Scientist: The target is a response regulator receiver domain protein from Bacteriovorax sp. BSW11_IV: MRQGPALMKKIYFIERDRFLREFYEGFGKKYGVECYTDDSGIESTYIIKDMAPDVISLDVKTAIEVGLDEMMNVLNEEVISQIPVVLIQNPDEDLPEVLAKRAKKVLVRPLAIERLIDDLLE

The starting nanobody, numbered sequentially, is: QVQLVESGGGLVQAGGSLRLSCAASESTLSIYRMGWFRQAPGPEREFVATINWSSGSTYYRNSVKGRFTISRDNAKNTVYLQMNNMKPEDTAVYYCAAIYYLPGTRDGTETYWGQGTQVTVSS

Structure prediction before any mutation:
């Protein structure tokens, strides 16, 4: 018997690269995961709080470009601080300590698409 | 200076449909996101639906999911809200919001609001 959508997970992607955002949108539909993709995360606390995602996937380069203070204001908002953050980084990128301390986990590109949901949620 | 012009509000019977539109004036600024909020008597203004401008990613308040659809026309800097199967609890003043990136730093933003349009759903 096919399981119903009661197990639908919710992932909030913060990613500046438009091709990766488009990939994540298609990924959600293909794997039955509710996804939202966001260029920056700024001005997004109302969406994140209403969605109550199971995880925030945060691209490290995006967080640096947005501004670490601004990003941490979002991630440490009272309600949002309870949501796990998984960092996605490219090889050879430095990882700011403030992000590392907030995050549950760091994944390094390239990512295996077939494991991505498990890697984000575990 | 960005101005948002909303239209499409009005009175509708429960189960009916309305379509709101919101056109943003021409600007040299890049749109980050547009969306709709609403305010009924008493409670604070609440989020309804949003669309990320570059990706087309949408998110809906749970109570409107499946009934409302947000869409955009990038060429006209216009966002639409198609509201189907409307209920009395949808009665509110609906506000368009547009968030723009500021020039210089890519991540400074500024939010503009429309004047609001009344939507009333009679039972």

Everything we say about structures and binding is computed, not measured.

What does Y59V do in the binder's CDR2?

Colleague: Y59 lies against target Y36, I47, D50 and M51, hydrogen-bonding to the last two. The mutant is strongly disfavored by the calculation and has no reliable placement. Valine is probably too short to span that patch.

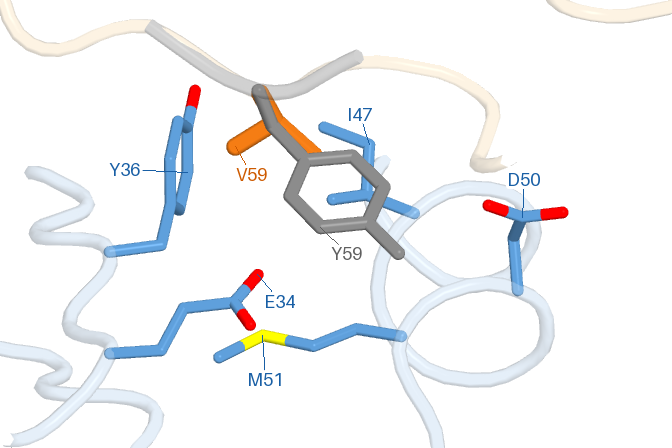
Y59V near target Y36, I47, D50 and M51, with the old side chain gray, the new one orange and target residues blue. The close-ups each come from a single predicted structure, whose polar contacts are dashed; the text follows the consensus of the predictions, so the two can differ.

Scientist: And Y59F, which keeps the ring against those residues?

Colleague: It comes out behind in the prediction, though less so than valine. Its placement is also uncertain. Only the hydroxyl is missing, so that group's hydrogen bonding likely matters.

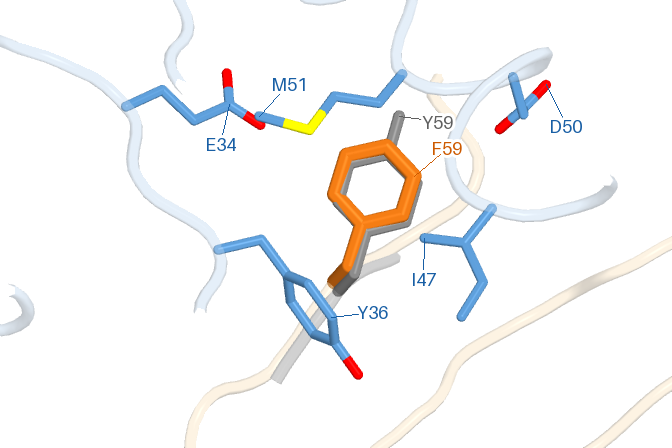
Y59F beside target Y36, I47, D50 and M51.

Scientist: Y59K would put a positive charge near target D50.

Colleague: That mutant is predicted to bind much more weakly, with no dependable binding geometry. A flexible chain seems a poor substitute for the flat ring.

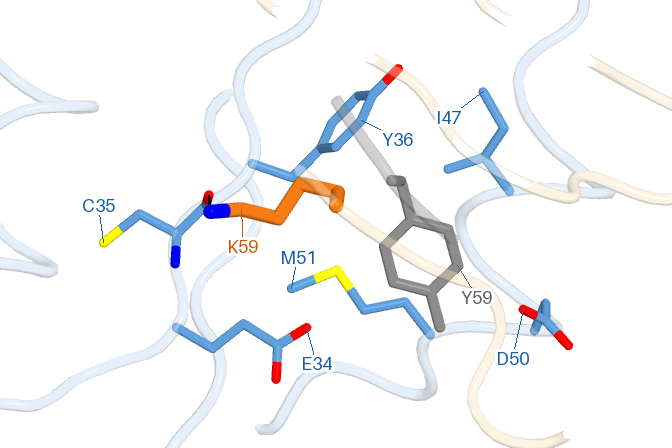
Y59K with target E34, Y36 and D50.

Scientist: What about Y32Q in CDR1?

Colleague: Y32 rests on target D38 and D39 and hydrogen-bonds along the loop from D38 to S44. Glutamine is far inferior by the score, and the docking becomes uncertain. It can hydrogen-bond too, so the ring's nonpolar bulk may be what is missed.

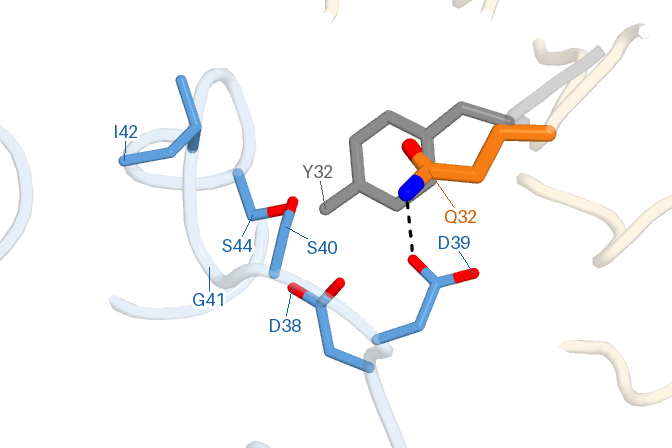
Y32Q at the target loop spanning D38 to S44.

Scientist: Back in CDR2, how does T50V fare?

Colleague: Binder T50 contacts target Y36 and I47. Valine is predicted to stabilize the complex, so this becomes the working design. It still meets I47, and swapping a hydroxyl for a methyl probably suits these hydrophobic neighbors without adding much volume.

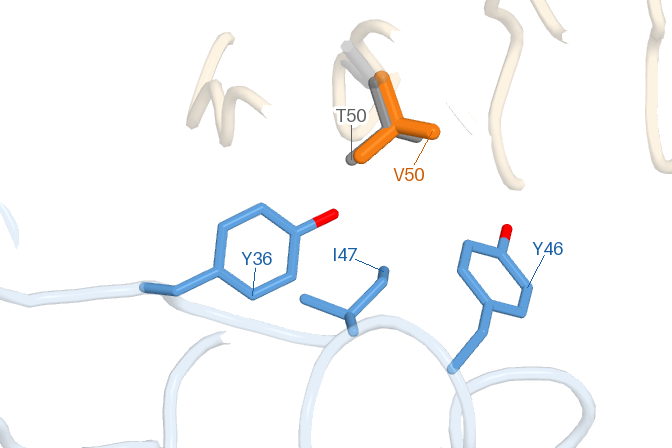
T50V among target Y36, Y46 and I47.

Scientist: What if we add T58I?

Colleague: T58 only grazes target Y36. The mutant is favored by the calculation and is carried forward. Isoleucine hardly reaches Y36 either, but binder N62 gains hydrogen bonds to target D50, while Y59 loses its bond to that residue's backbone. The benefit may be indirect.

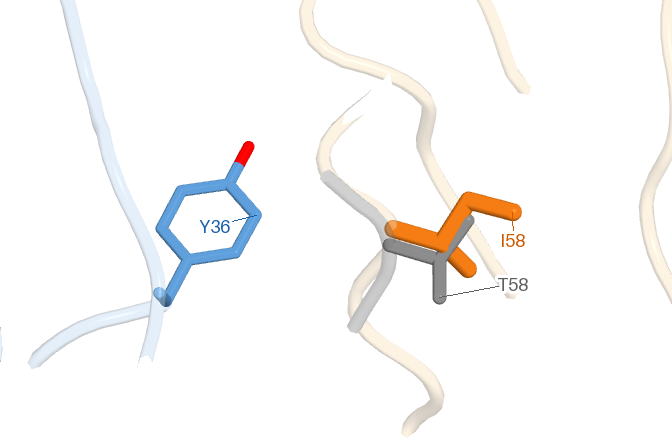
T58I next to target Y36.

Scientist: And N52L, also in CDR2?

Colleague: In the working design, N52 lightly brushes target Y36 through D39. Leucine is predicted to destabilize the complex severely. It makes only faint contact, and although binder R61 gains a salt bridge to target D50, Y59 loses its hold there and R33 its bond to the target's E43 backbone. A greasy side chain may fit poorly beside the target's aspartates.

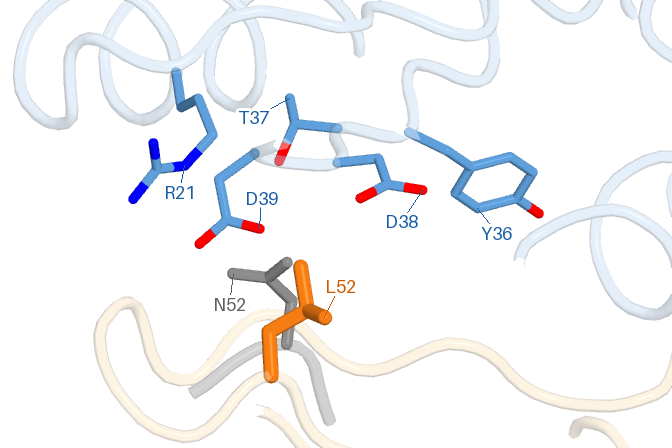
N52L near target T37, D38 and D39.

Scientist: In CDR3, what does T109H do?

Colleague: T109 hydrogen-bonds to target E43. The mutant is inferior by the score. Histidine keeps that bond and adds packing against target I42 and E43, so the contacts don't explain the loss.

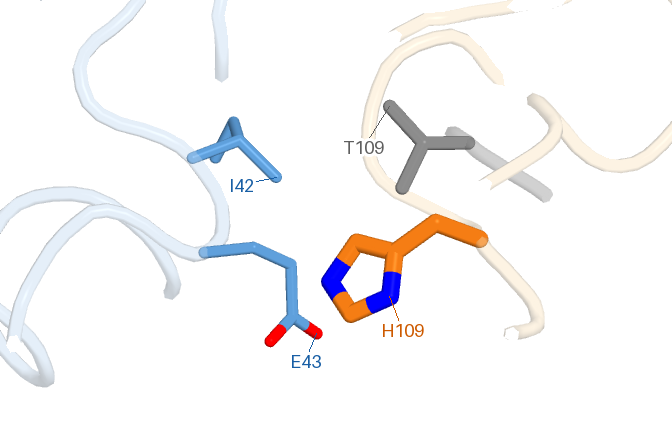
T109H beside target I42 and E43.

Scientist: What about Y59K now that T50V/T58I is in place?

Colleague: Y59 still covers target Y36, I47, D50 and M51, bonding to D50 and the M51 backbone. Lysine again comes out far behind in the prediction, without a trustworthy pose. The neighboring mutations apparently don't make the tyrosine dispensable.

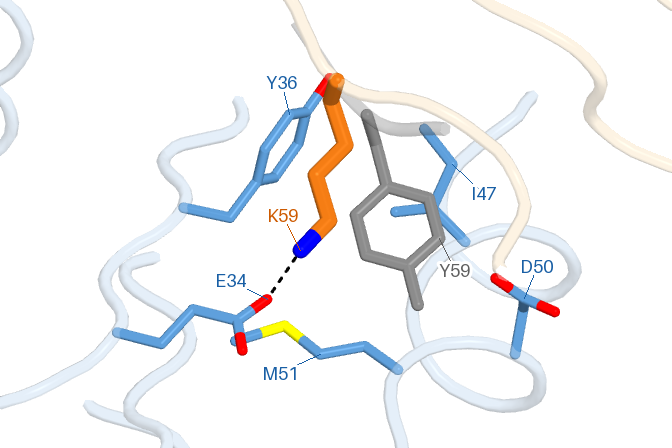
Y59K in the T50V/T58I background, with target Y36, I47, D50 and M51.

Scientist: And Y59R, bringing a flat, charged group to that patch?

Colleague: The calculation strongly disfavors it and cannot place it with confidence. A possible salt bridge to target D50 seems not to replace aromatic packing.

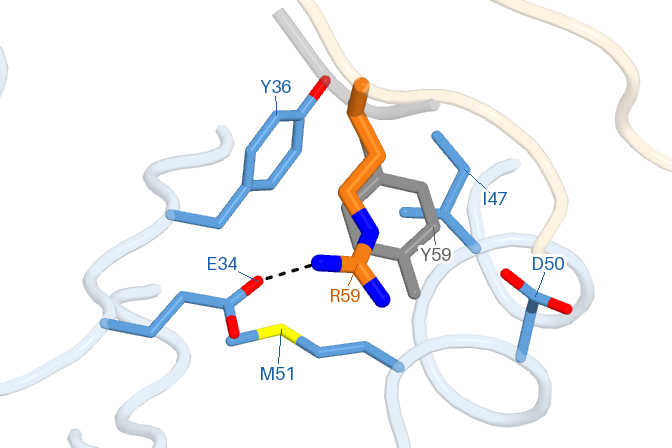
Y59R near target Y36, I47, D50 and M51.

Scientist: What happens with V50I?

Colleague: Binder V50 sits in light contact with target Y36, Y46 and I47. The mutant is predicted to bind far more weakly. Isoleucine meets I47, and binder R106 gains a backbone hydrogen bond to target R16, so the contacts show no obvious fault. Perhaps the site has no room for an extra carbon.

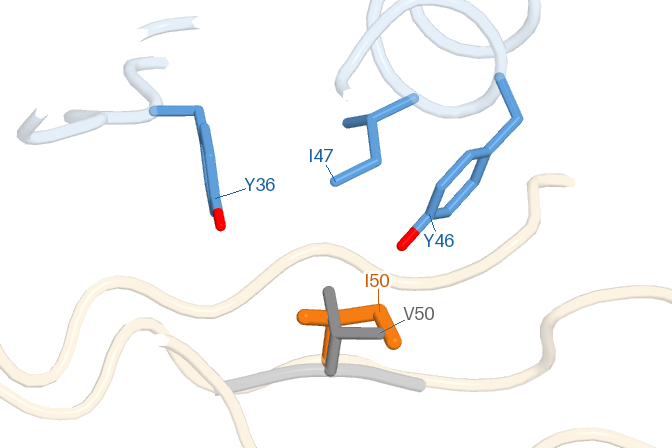
V50I among target Y36, Y46 and I47.

Scientist: Y59T would keep a hydroxyl where the tyrosine bonds to target D50.

Colleague: It is far inferior by the score, and no convincing arrangement emerges. Threonine presumably holds its hydroxyl too close to the backbone, and it lacks the ring.

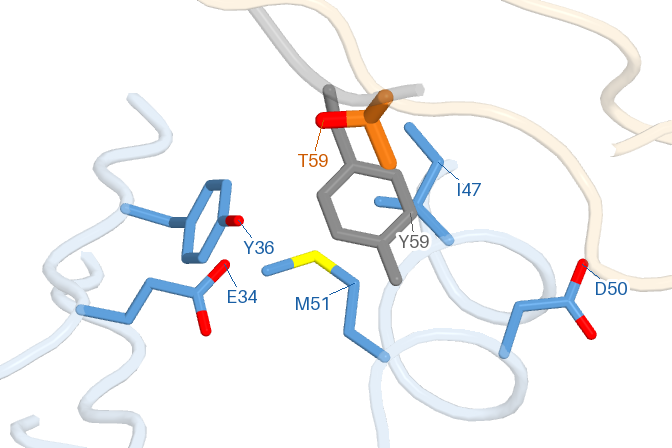
Y59T with target Y36, I47, D50 and M51.

Scientist: How about R33L in CDR1?

Colleague: R33 forms a salt bridge with target D38 and hydrogen-bonds to S44, Y46 and the E43 backbone. Leucine comes out behind in the prediction. The nanobody docks differently, with L33 against target F19, which suggests that arginine's polar network helps set the orientation.

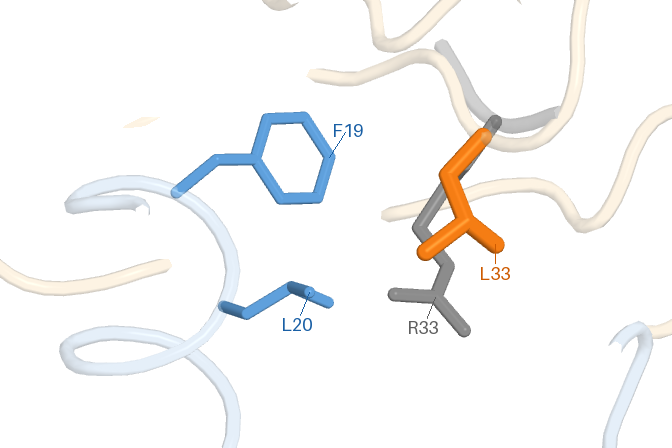
R33L with target F19 and L20, the old binder laid onto the new pose.

Scientist: And N52L/S57N together?

Colleague: N52 skims target Y36 through D39, and S57 hydrogen-bonds to target E25. The pair is predicted to destabilize the complex greatly. The binder shifts, with L52 against target E25 and Y36 and N57 bonded to the E25 backbone, while R33 loses its bonds to target E43 and Y46. N52L alone is already costly, so the part S57N plays is unclear.

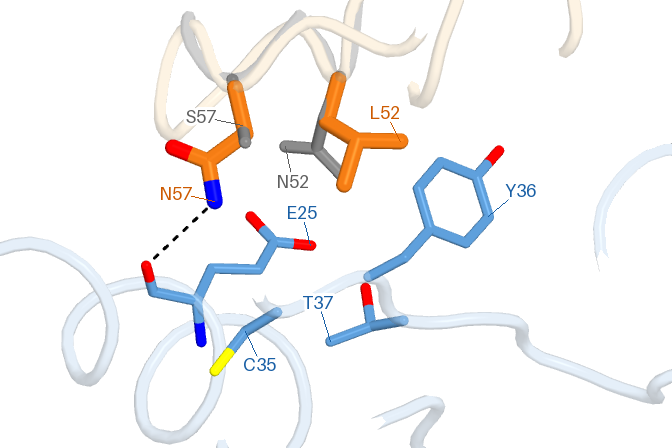
N52L/S57N near target E25 and Y36, the old binder laid onto the new pose.

Scientist: What does R106G do in CDR3?

Colleague: R106 has no lasting contact with the target in the working design. The mutant is about level by the score and isn't kept. Glycine just grazes target E65, and binder S57 gains a bond to target T37. The arginine probably contributes little.

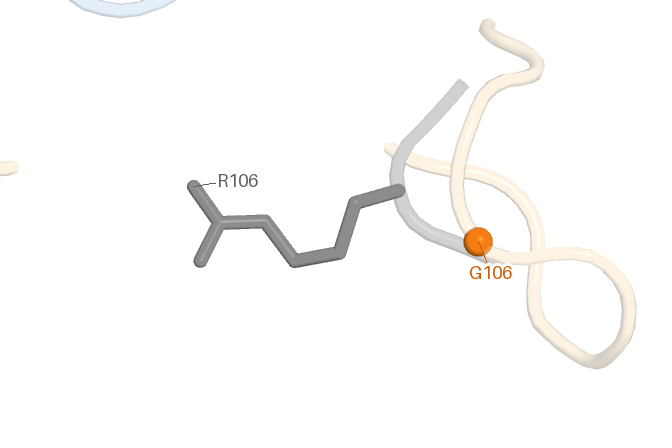
R106G, with no target residue close enough to draw.

Scientist: What about Y32L/S54Y, across CDR1 and CDR2?

Colleague: Y32 now hydrogen-bonds to target D38 and S44 and contacts D39, S40 and E43, while S54 bonds to target R21. This mutant is predicted to bind more tightly and becomes the working design. L32 nestles against target I42, and Y54 lies on target R16 and D39.

Binder R33, N52 and S55 gain hydrogen bonds to the target's I42 backbone, D38 and D39, respectively. R33 loses its salt bridge, and binder S57 and Y101 lose bonds to target E25 and D39. The new packing may outweigh those losses, but neither mutation can be credited alone.

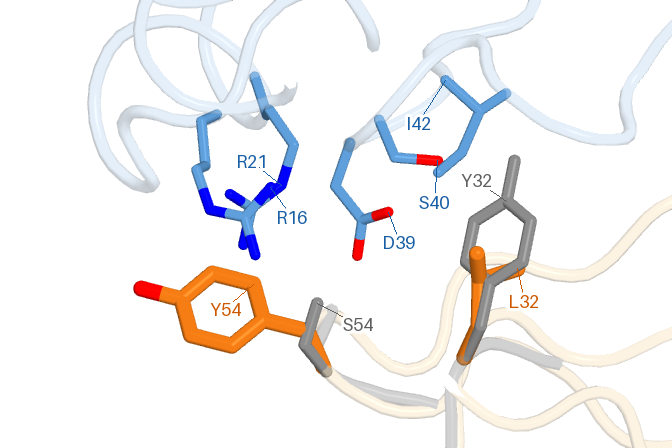
Y32L/S54Y with target R16, D39 and I42, the old binder laid onto the new pose.

Scientist: And L32N, changing the side chain that meets target I42?

Colleague: It is heavily disfavored by the calculation. Asparagine scarcely contacts target S40 and I42, binder Y54 loses its packing, and N52 its bond to target D38. As with glutamine, a polar amide seems unable to supply the nonpolar surface this site needs.

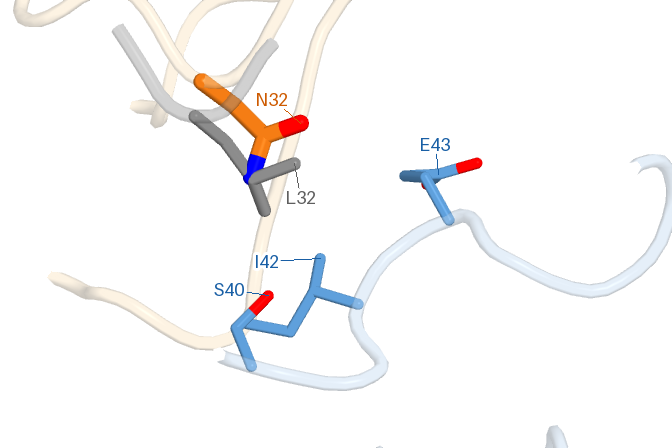
L32N near target S40, I42 and E43.

Scientist: How does T109Y fare?

Colleague: T109 touches and hydrogen-bonds to target E43. Tyrosine comes out well behind in the prediction, by a large margin. It contacts target I42 and bonds to E43 and E70, but binder L32 loses target I42, N52 loses D38 and Y54 loses R16. A ring here may disturb the rest of the interface, which could apply to histidine too.

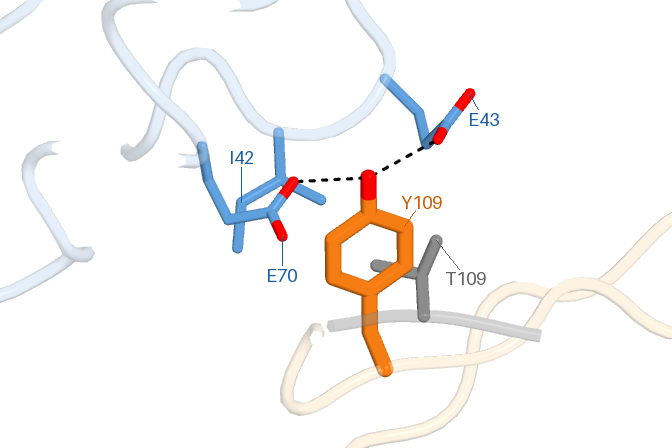
T109Y beside target I42, E43 and E70.

Scientist: Which design is best overall?

Colleague: Y32L/T50V/S54Y/T58I, which is far superior to the start by the score and has a confidently predicted interface. Its sequence is: QVQLVESGGGLVQAGGSLRLSCAASESTLSILRMGWFRQAPGPEREFVAVINWYSGSIYYRNSVKGRFTISRDNAKNTVYLQMNNMKPEDTAVYYCAAIYYLPGTRDGTETYWGQGTQVTVSS

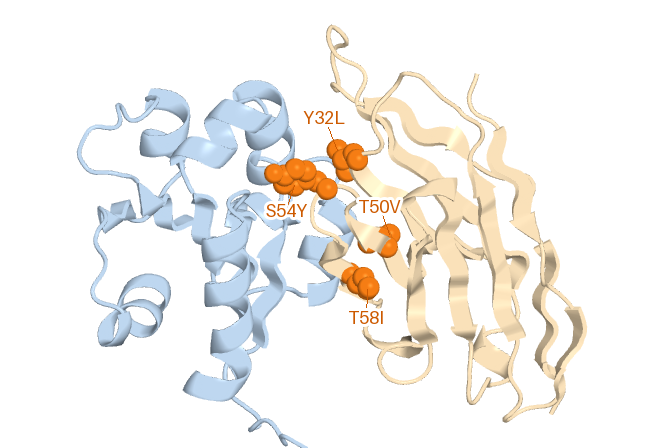
The final complex, with the target pale blue, the binder pale orange and the side chains that differ from the start as orange spheres.

Scientist: So what does this target want from a binder?

Colleague: The predictions favor tyrosine at binder position 59, its ring covering the target's Y36, I47 and M51 and its hydroxyl available to D50. Nearby, they favor a compact, nonpolar valine at binder position 50 and isoleucine at 58, while framework F37 and F47 rest on target Y46.

Along the target's stretch from D38 to Y46, they favor binder R33 and N52 for hydrogen bonding and a small threonine at 109 against target E43. They also favor binder L32 on target I42, paired with Y54 on target R16 and D39.

They argue against replacing binder Y59, and against amides at 32, leucine at 33 or 52, isoleucine at 50 and rings at 109, even when a larger side chain makes more contacts of its own.